Designing a Minibinder for a Halobacterial TOBE Domain Protein

The site on this target, a TOBE domain-containing protein from Halobacteria, poses a mixed chemical problem. An exposed strand edge offers backbone hydrogen bonds, a neighboring helix offers leucines, and acidic and basic side chains lie around both. A binder has to cover the greasy surface while satisfying the polar groups it takes away from water.

Target sequence: MDAGFEAHLRVGEEAFDERDAALLRAVAAEGSLNAAATALGRSYSRAHARIGDLEDAAGPLVERRRGGTEGGGSRLTDEGRELLAEFDRLRAALSGTAATERLVLDGRVTGRDGDLATVETDAGTVRALALTDVDDVRVAFRSDAVTLHDPDSAPEGGETSARNRFRGAVVDVDRGDGTALVRIDVGASDPLAVRITETSLDALGLEPGAEVVASFKATATRATAAPGSAEPEG

Starting binder, 75 residues: MREFLFRMTAEKDIDTGDIDVRNYADGKLLATAETNPDNPDEVIIRFSKGDEVTVPRPDDYEDKLMELAVFVPDQ

Co-folded model of the target and the binder:
């Protein structure tokens, strides 16, 4: 899981977290609480106690399977499956946001035109929505808000453009499930990380050393006061 | 240069569906999302600075809450 947040469900007075979800998933997969605890490298007594605490708050989550000729074991109740499903829905909704890295550049505002500011950064000049009157700012945008272009086909940009553009070279490509994180040297201290679909990656033929243009909307870019430059209280 | 702006905890109450978003390190409340009591098809998002946004209950309202919480000015 990419860092950026943790998902919790509040169940009565209990905070049901990823470790609890892993325990319930392991019970479902292994067919017993003992096997589940072993699979997770946890003591049976602690796992049993945790299930008990959760059940005190939420009602039965784990039930005994009939033993018969198949042997005994455990499975999730309908309530246990629903709790796990609710946790997974929350995590999936938040992981979509957290899986997209936010890019942050330090900068200084050198001009303003209404709500838009011109900000000088180590990577170059950026147009952003200014959320502050302070000139020392952090400029932030989502890595998936960036479009990559072949340099020969990229539209031109400039200070009056609605889009920011950085020219650079691919340093690294890290493929994931349906997406890729492409790192681009744009002349700043650190590479610009851009998340795109694998389809786009393949269509552009991106590999280390490839030249690219990264573009993103000024309105998808935020400038906020740099840490320690808090706005005066009004 | 590149960093995560926030590590956050998003906690959803299973009975009400309300969500709190807090700074992970110190537990400070950054934002909440609650069902509009006057219209269950809407969610009211409140920020620690007192700003408030009402949105239709879309599949992506958690994403909206997190996006806005990321840009809350340093306090």
């Amino acid at each position: 899981m990419d860092a950026g947040f943790e998902a919790h469900l509040r169940v009565g007075e209990e905070a049901f977290d990823e470790r609890d979800a892993a325990l319930l998933r392991a019970v479902a997969a292994e067919g017993s609480l003992n096997a589940a605890a072993t699979a997770l490298g946890r003591s049976y007594s602690r796992a049993h106690a945790r299930i008990g605490d959760l059940e005190d708050a939420a009602g039965p989550l784990v039930e005994r399977r009939r033993g018969g000729t198949e042997g005994g074991g455990s499975r999730l109740t309908d309530e246990g499956r629903e709790l796990l499903a609710e946790f997974d829905r929350l995590r999936a909704a938040l992981s979509g946001t957290a899986a997209t890295e936010r890019l942050v550049l330090d900068g200084r505002v050198t001009g303003r035109d209404g709500d838009l500011a011109t900000v000088e950064t180590d990577a170059g000049t950026v147009r952003a929505l200014a959320l502050t009157d302070v000139d020392d700012v952090r400029v932030a945008f989502r890595s998936d808000a960036v479009t990559l272009h072949d340099p020969d086909s990229a539209p031109e940009g400039g200070e009056t453009s609605a889009r920011n553009r950085f020219r650079g070279a691919v340093v690294d490509v890290d493929r994931g499930d349906g997406t890729a994180l492409v790192r681009i040297d744009v002349g700043a201290s650190d590479p610009l990380a851009v998340r795109i679909t694998e389809t786009s990656l393949d269509a552009l033929g991106l590999e280390p050393g490839a030249e690219v243009v990264a573009s993103f909307k000024a309105t998808a870019t935020r400038a906020t006061a740099a840490p320690g430059s808090a706005e005066p209280e009004g | 240069m590149r960093e995560f702006l926030f590590r956050m905890t998003a906690e959803k109450d299973i009975d009400t569906g309300d969500i709190d978003v807090r700074n992970y390190a110190d537990g400070k409340l950054l934002a909440t999302a609650e069902t509009n009591p006057d219209n269950p098809d809407e969610v009211i998002i409140r920020f620690s600075k007192g700003d408030e946004v009402t949105v239709p209950r879309p599949d992506d309202y958690e994403d909206k809450l997190m996006e806005l919480a990321v840009f809350v000015p340093d306090q």

Every structure and effect here is computed, by comparing predicted interfaces, and none is measured.

At the start, the binder's first strand and the following loop, from M8 to I14, pair with the target backbone from G4 to R10. The binder's helix reaches target L94, T97, R102 and R222. Mutations always refer to the binder, and each variant is built on the running best.

1. We begin with F4->M/I19->V/D63->P. Loop residue F4 and strand residue I19 have no steady target contact, while D63, in the helix, grazes target A93 and T97. The likely effect is that binding gets much weaker. The model cannot place this variant with confidence. Proline lacks an amide hydrogen and may disrupt the helix, though the other mutations could contribute.

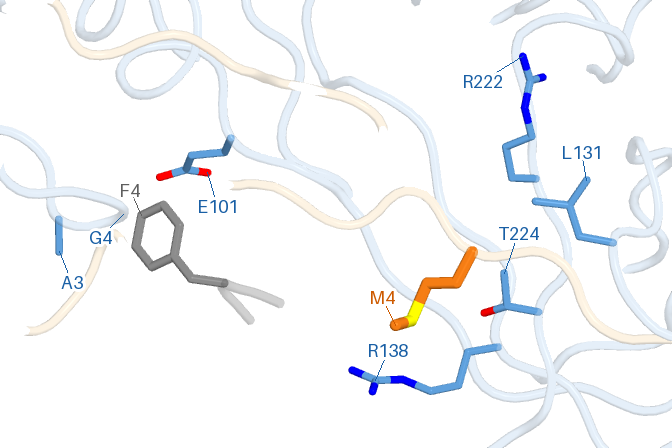
F4->M laid onto the earlier pose near target E101, R138 and R222, with the old side chain gray, the new one orange and target residues blue. Only one of the repeated predictions is pictured each time, with dashes for its possible hydrogen bonds; the text counts only contacts that most of the models share.

2. V70->A trims a helix residue that rests against target R102. Against the running best, it likely wins on binding, and it is carried forward. The alanine only brushes target T97 and R102, the pose shifts, and binder T9 leaves target H8. Less bulk may let the helix settle more comfortably, and alanine also suits a helix better than branched valine does.

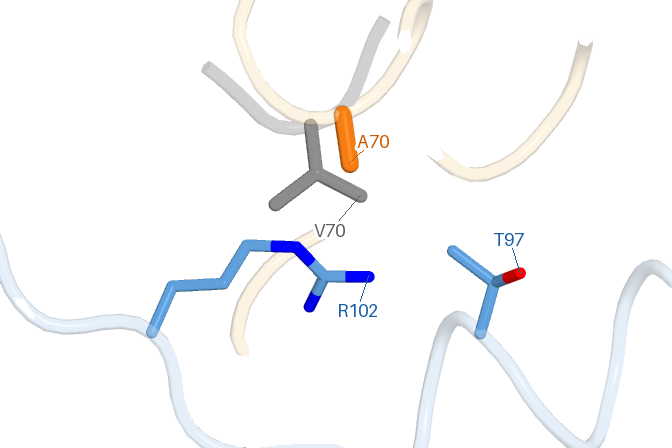
V70->A beside target T97 and R102.

3. In E3->R/F4->E/I14->V, the first two loop residues have no steady contact, while I14 touches target L9, V11 and L83 and hydrogen-bonds to the R10 backbone. I read the prediction as a non-event for binding, so the running best stays. R3 forms a salt bridge with target E101 but nears R183, and E4 pairs with target R138 and the R102 backbone. V14 keeps its backbone bond but loses target L83. Gains and losses may cancel.

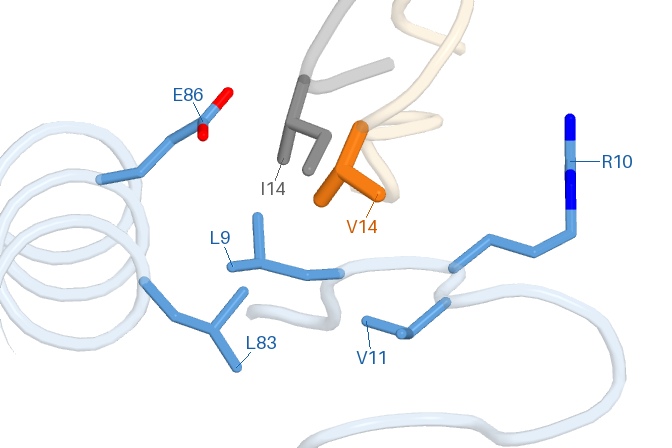
I14->V among target L9, R10, V11 and L83.

4. R2->K/D51->E preserves both charges. R2, in a loop, has no steady partner, and strand residue D51 hydrogen-bonds to target T132. This variant is likely to bind about as well as the running best, and it is not kept. K2 lies against target E101, while the longer E51 loses the hydrogen bond, which therefore seems dispensable.

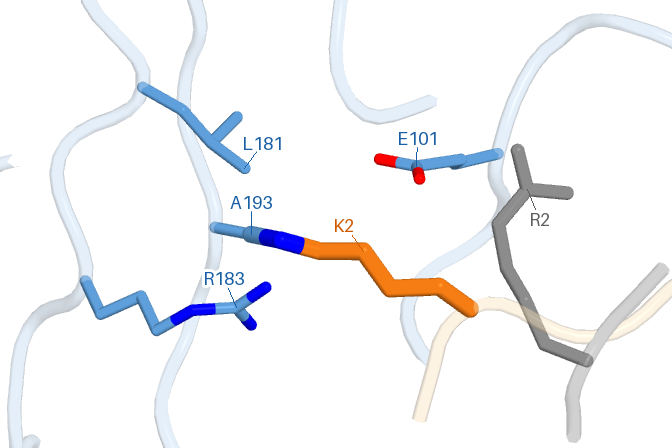
R2->K near target E101 and R183.

5. A10->Y enlarges a residue in the paired strand, where alanine touches target L90 and makes backbone bonds to E6 and H8. Its predicted effect on binding is unfavorable, and it is dropped. Tyrosine keeps those bonds but contacts target F5 and L94 in place of L90. The pose shifts, and binder M8 and D63 lose target L94 and A93. The ring probably needs more room than this hydrophobic space allows.

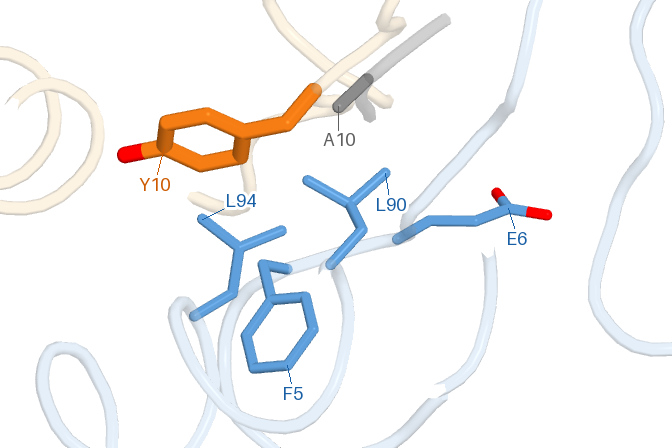
A10->Y with target F5, E6, L90 and L94.

6. E3->R now appears alone, reversing the charge of a loop residue with no steady partner. Binding likely gets neither stronger nor weaker, and the running best stands. The arginine finds no lasting contact either, so its salt bridge in variant 3 seems to depend on context.

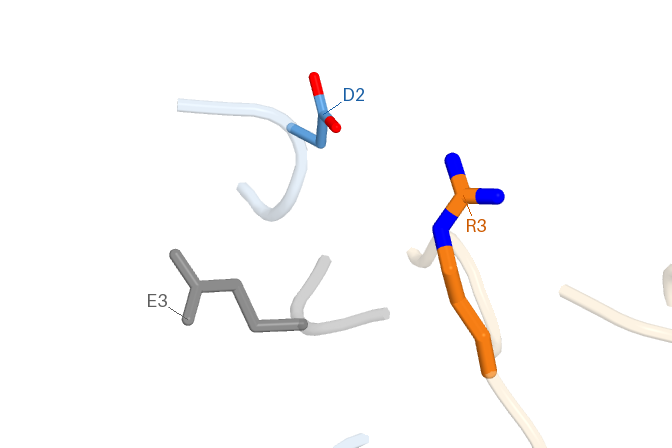
E3->R near target D2.

7. E62->D/L68->A/F71->Y alters the helix. E62 sits near the like-charged target E86, L68 touches target L131 and R222, and F71 touches target R102 and A140. Against the running best, this set likely loses on binding and is discarded. D62 still faces the same acid, A68 loses contact, and Y71 hydrogen-bonds to target R102 and leans on R222 in a shifted pose. Lost leucine packing is a plausible cause, but it is not isolated.

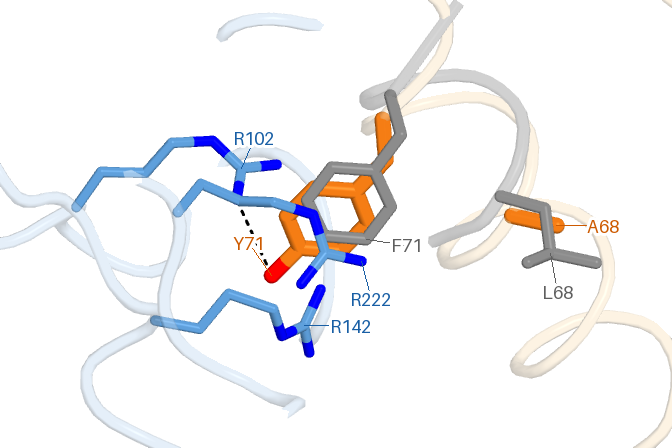
F71->Y and L68->A with target R102, R142 and R222.

8. A10->R/K64->Y/F71->Y changes the strand alanine against target L90, a helix lysine that skims target R222, and the ring against target R102 and A140. The prediction, as I see it, is a heavy loss for binding, and nothing is kept. No reliable pose emerges. A long, charged residue among the target's leucines would fit the crowding suggested by variant 5, although the other mutations may share the blame.

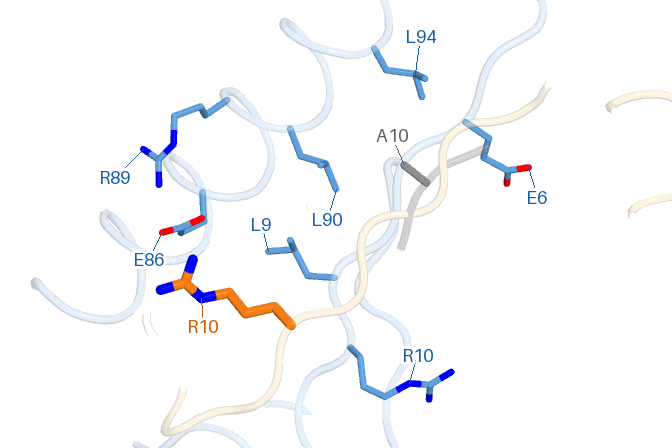
A10->R laid onto the earlier pose near target L9, L90 and L94.

9. R2->H/D63->E/F71->H replaces a loop residue without steady contacts, the helix aspartate against target A93, and again the ring by target R102 and A140. The variant is likely to bind about as avidly as the running best, which stays. H2 and E63 touch the target only lightly, while H71 hydrogen-bonds to target R102 and lies against R222. A polar ring appears tolerable between these arginines, at least in this combination.

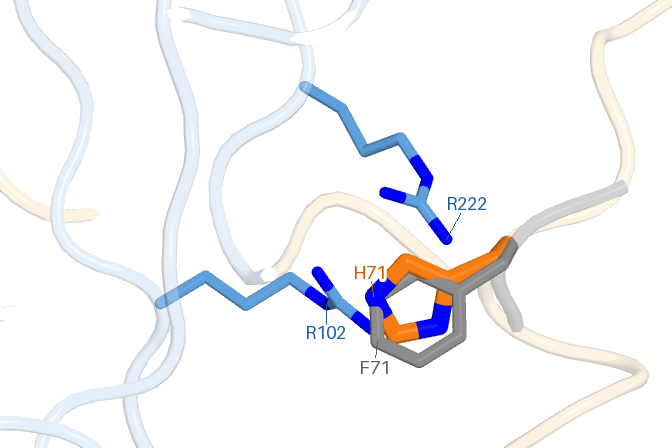
F71->H with target R102 and R222.

10. E11->Y/D51->L removes two strand acids. E11 lies against target H8 and forms a salt bridge with R10, and D51 hydrogen-bonds to target T132. The computed effect on binding is unfavorable, so the pair is set aside. Y11 still covers target H8 and R10 but cannot supply the charge, and L51 moves against target L131. Since variant 4 loses the T132 bond without apparent cost, the missing salt bridge is the likelier explanation, even though binder D20 now pairs with target R10.

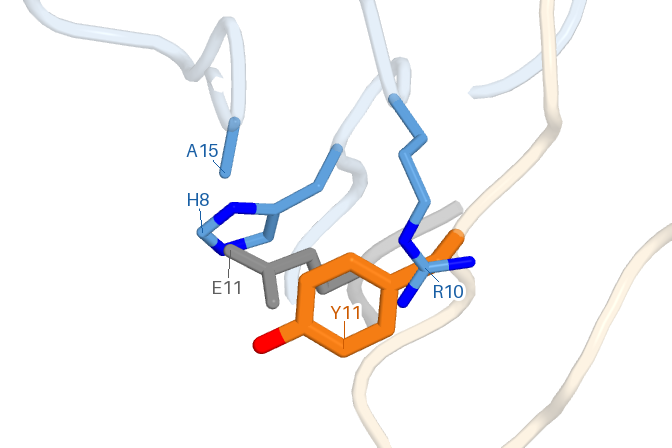
E11->Y with target H8, R10 and A15.

11. E3->R/E62->R reverses the charges of the unpartnered loop residue and the helix residue near target E86. The likely effect is that binding gets stronger, and both mutations are carried forward. R3 pairs with target E101. R62 forms a salt bridge with target E86 and lies along R89, despite their shared charge. Because E3->R alone makes no predicted difference, turning repulsion into attraction at position 62 probably matters most, though R3 may help here.

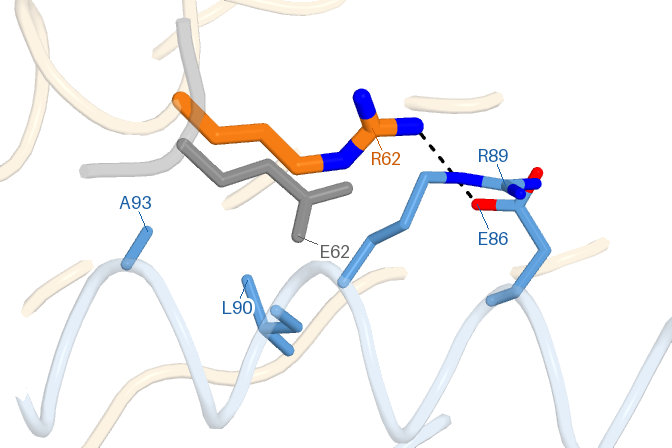
E62->R with target E86, R89, L90 and A93.

12. Next is R3->E/K12->R/Y24->F. R3 pairs with target E101, strand residue K12 pairs with target E86 and bonds to the H8 and R10 backbone, and loop residue Y24 rests on target E6. Against the running best, the variant likely loses on binding and is not adopted. E3 gives up its salt bridge, R12 keeps the lysine's bonds and adds target L9 and L90, and F24 stays on target E6. The pose shifts and binder M8 loses target L94. The lost bridge or the bulkier arginine could be responsible.

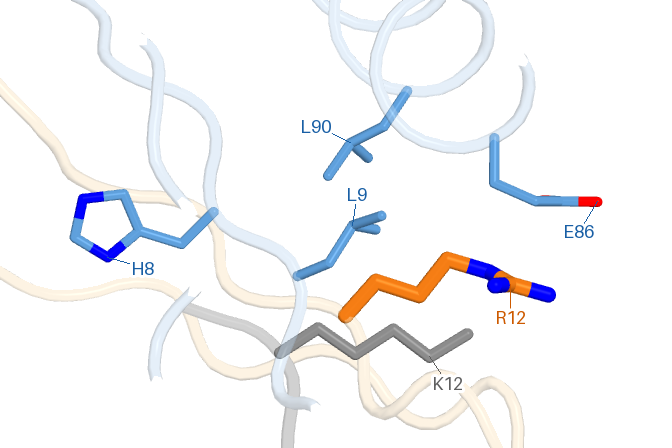
K12->R with target H8, L9, E86 and L90.

13. F47->W enlarges a strand residue that lies against target L131. To my eye, the prediction makes this a non-event for binding, and phenylalanine stays. Tryptophan touches the same leucine, suggesting that there is room for a larger ring but little more for it to cover.

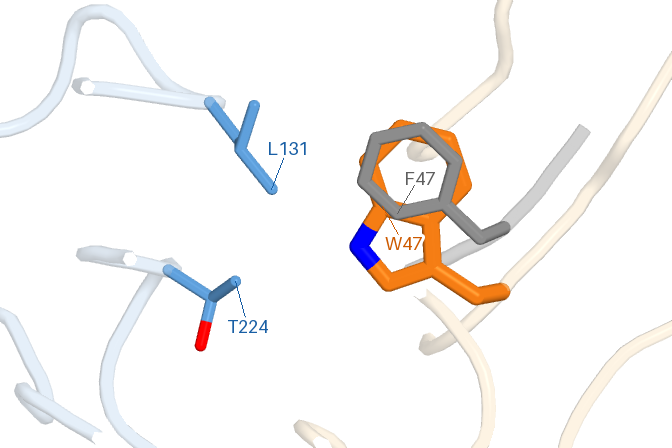
F47->W with target L131 and T224.

14. In E11->D/D59->E/F71->V, E11 pairs with target R10, loop residue D59 has no steady contact, and F71 touches target R102, A140 and R222. This variant is likely to bind far less avidly than the running best, and it is dropped. Its position on the target is uncertain. Aspartate may be too short for the salt bridge and is a poor strand former, while valine lacks the ring's broad face, but these effects cannot be separated.

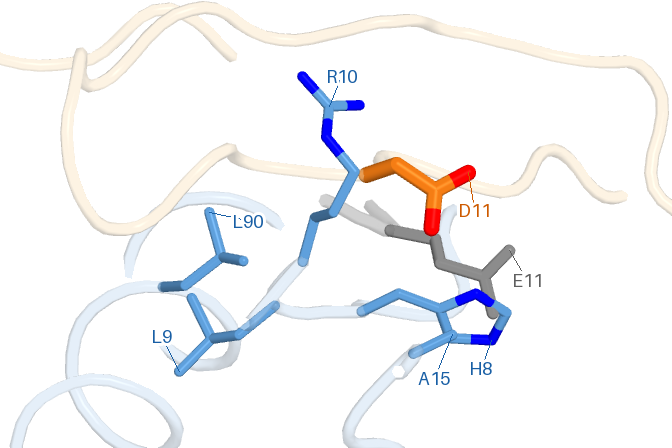
E11->D with target H8, R10 and A15.

15. R2->F/D59->T changes two loop residues. R2 grazes target R102 and D190, and D59 has no steady partner. The predicted effect on binding is strongly unfavorable, and neither is kept. F2 reaches target L105, F141 and L192, while T59 still makes no lasting contact. The pose shifts, separating binder R3 from target E101, M8 from L94 and A10 from L90. A new hydrophobic contact at the edge may pull the central interface out of position.

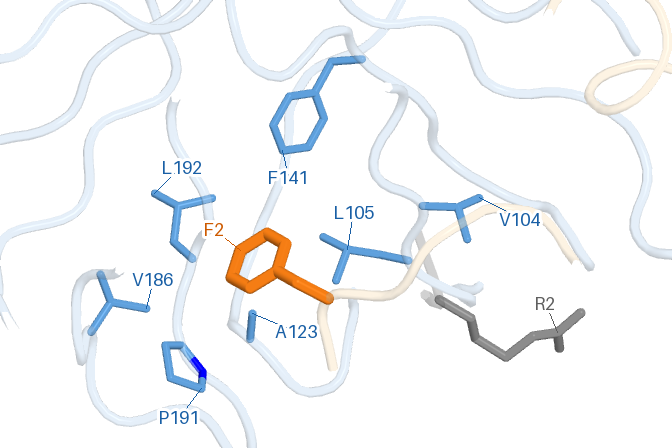
R2->F with target L105, F141 and L192.

16. In F4->E/K49->T/M66->I, loop residues F4 and K49 lightly touch the target, the first at R102 and the second at G228 and E231. Helix residue M66 covers target L90, A93, L94 and T97. Binding likely gets much stronger, and all three mutations are kept. E4 brushes target E101, T49 has no steady contact, and I66 covers target A93, L94 and T97. Binder R62 now touches target L90 and hydrogen-bonds to the R89 backbone. The less flexible isoleucine may help seat the helix, but no mutation is isolated and the contacts do not fully explain so large a gain.

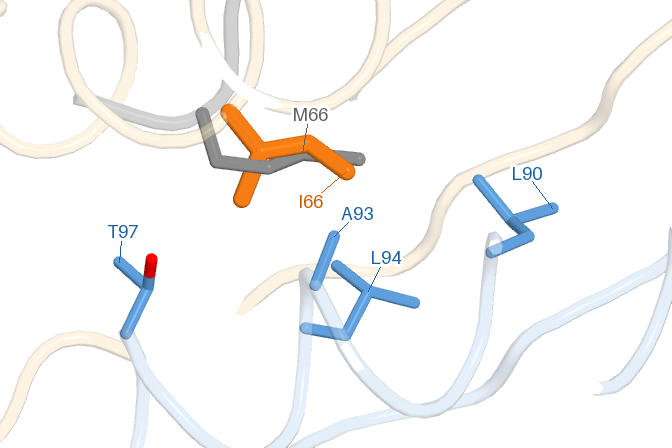
M66->I with target L90, A93, L94 and T97.

The best design overall carries E3->R/F4->E/K49->T/E62->R/M66->I/V70->A. It has a confidently modelled interface and is predicted to bind far better than the start.

Final binder: MRRELFRMTAEKDIDTGDIDVRNYADGKLLATAETNPDNPDEVIIRFSTGDEVTVPRPDDYRDKLIELAAFVPDQ

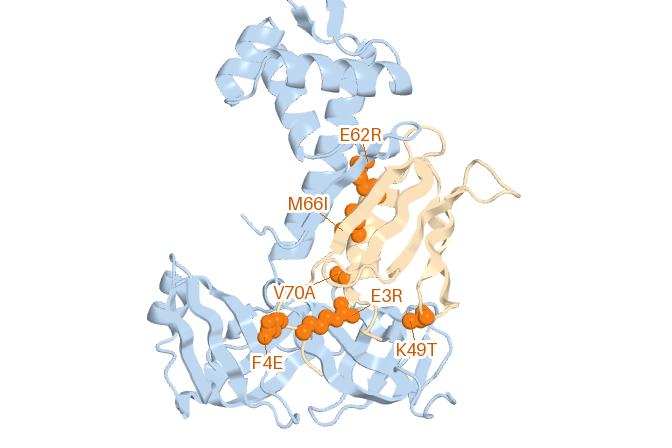
The final complex, with the target pale blue, the binder pale orange and side chains that differ from the start as orange spheres.

For this target, the predictions favor a binder whose residues 8 to 14 pair with the exposed target strand. Along that stretch they favor a small side chain at 10 against target L90 and L94, glutamate at 11 for target R10, lysine at 12 for target E86, and a hydrophobic residue at 14 near target L9 and V11.

On the binder's helix, they favor arginine at 62 near target E86 and R89, a hydrophobic residue such as isoleucine at 66 against target L94, and alanine at 70. Leucine at 68 and a ring such as phenylalanine at 71, beside target R102 and R222, are worth retaining, though that evidence comes from combined mutations.

The predictions argue against bulk at binder position 10 and, less directly, against an acid at 62, proline within the helix, replacing E11, and peripheral hydrophobic contacts that displace the center of the interface.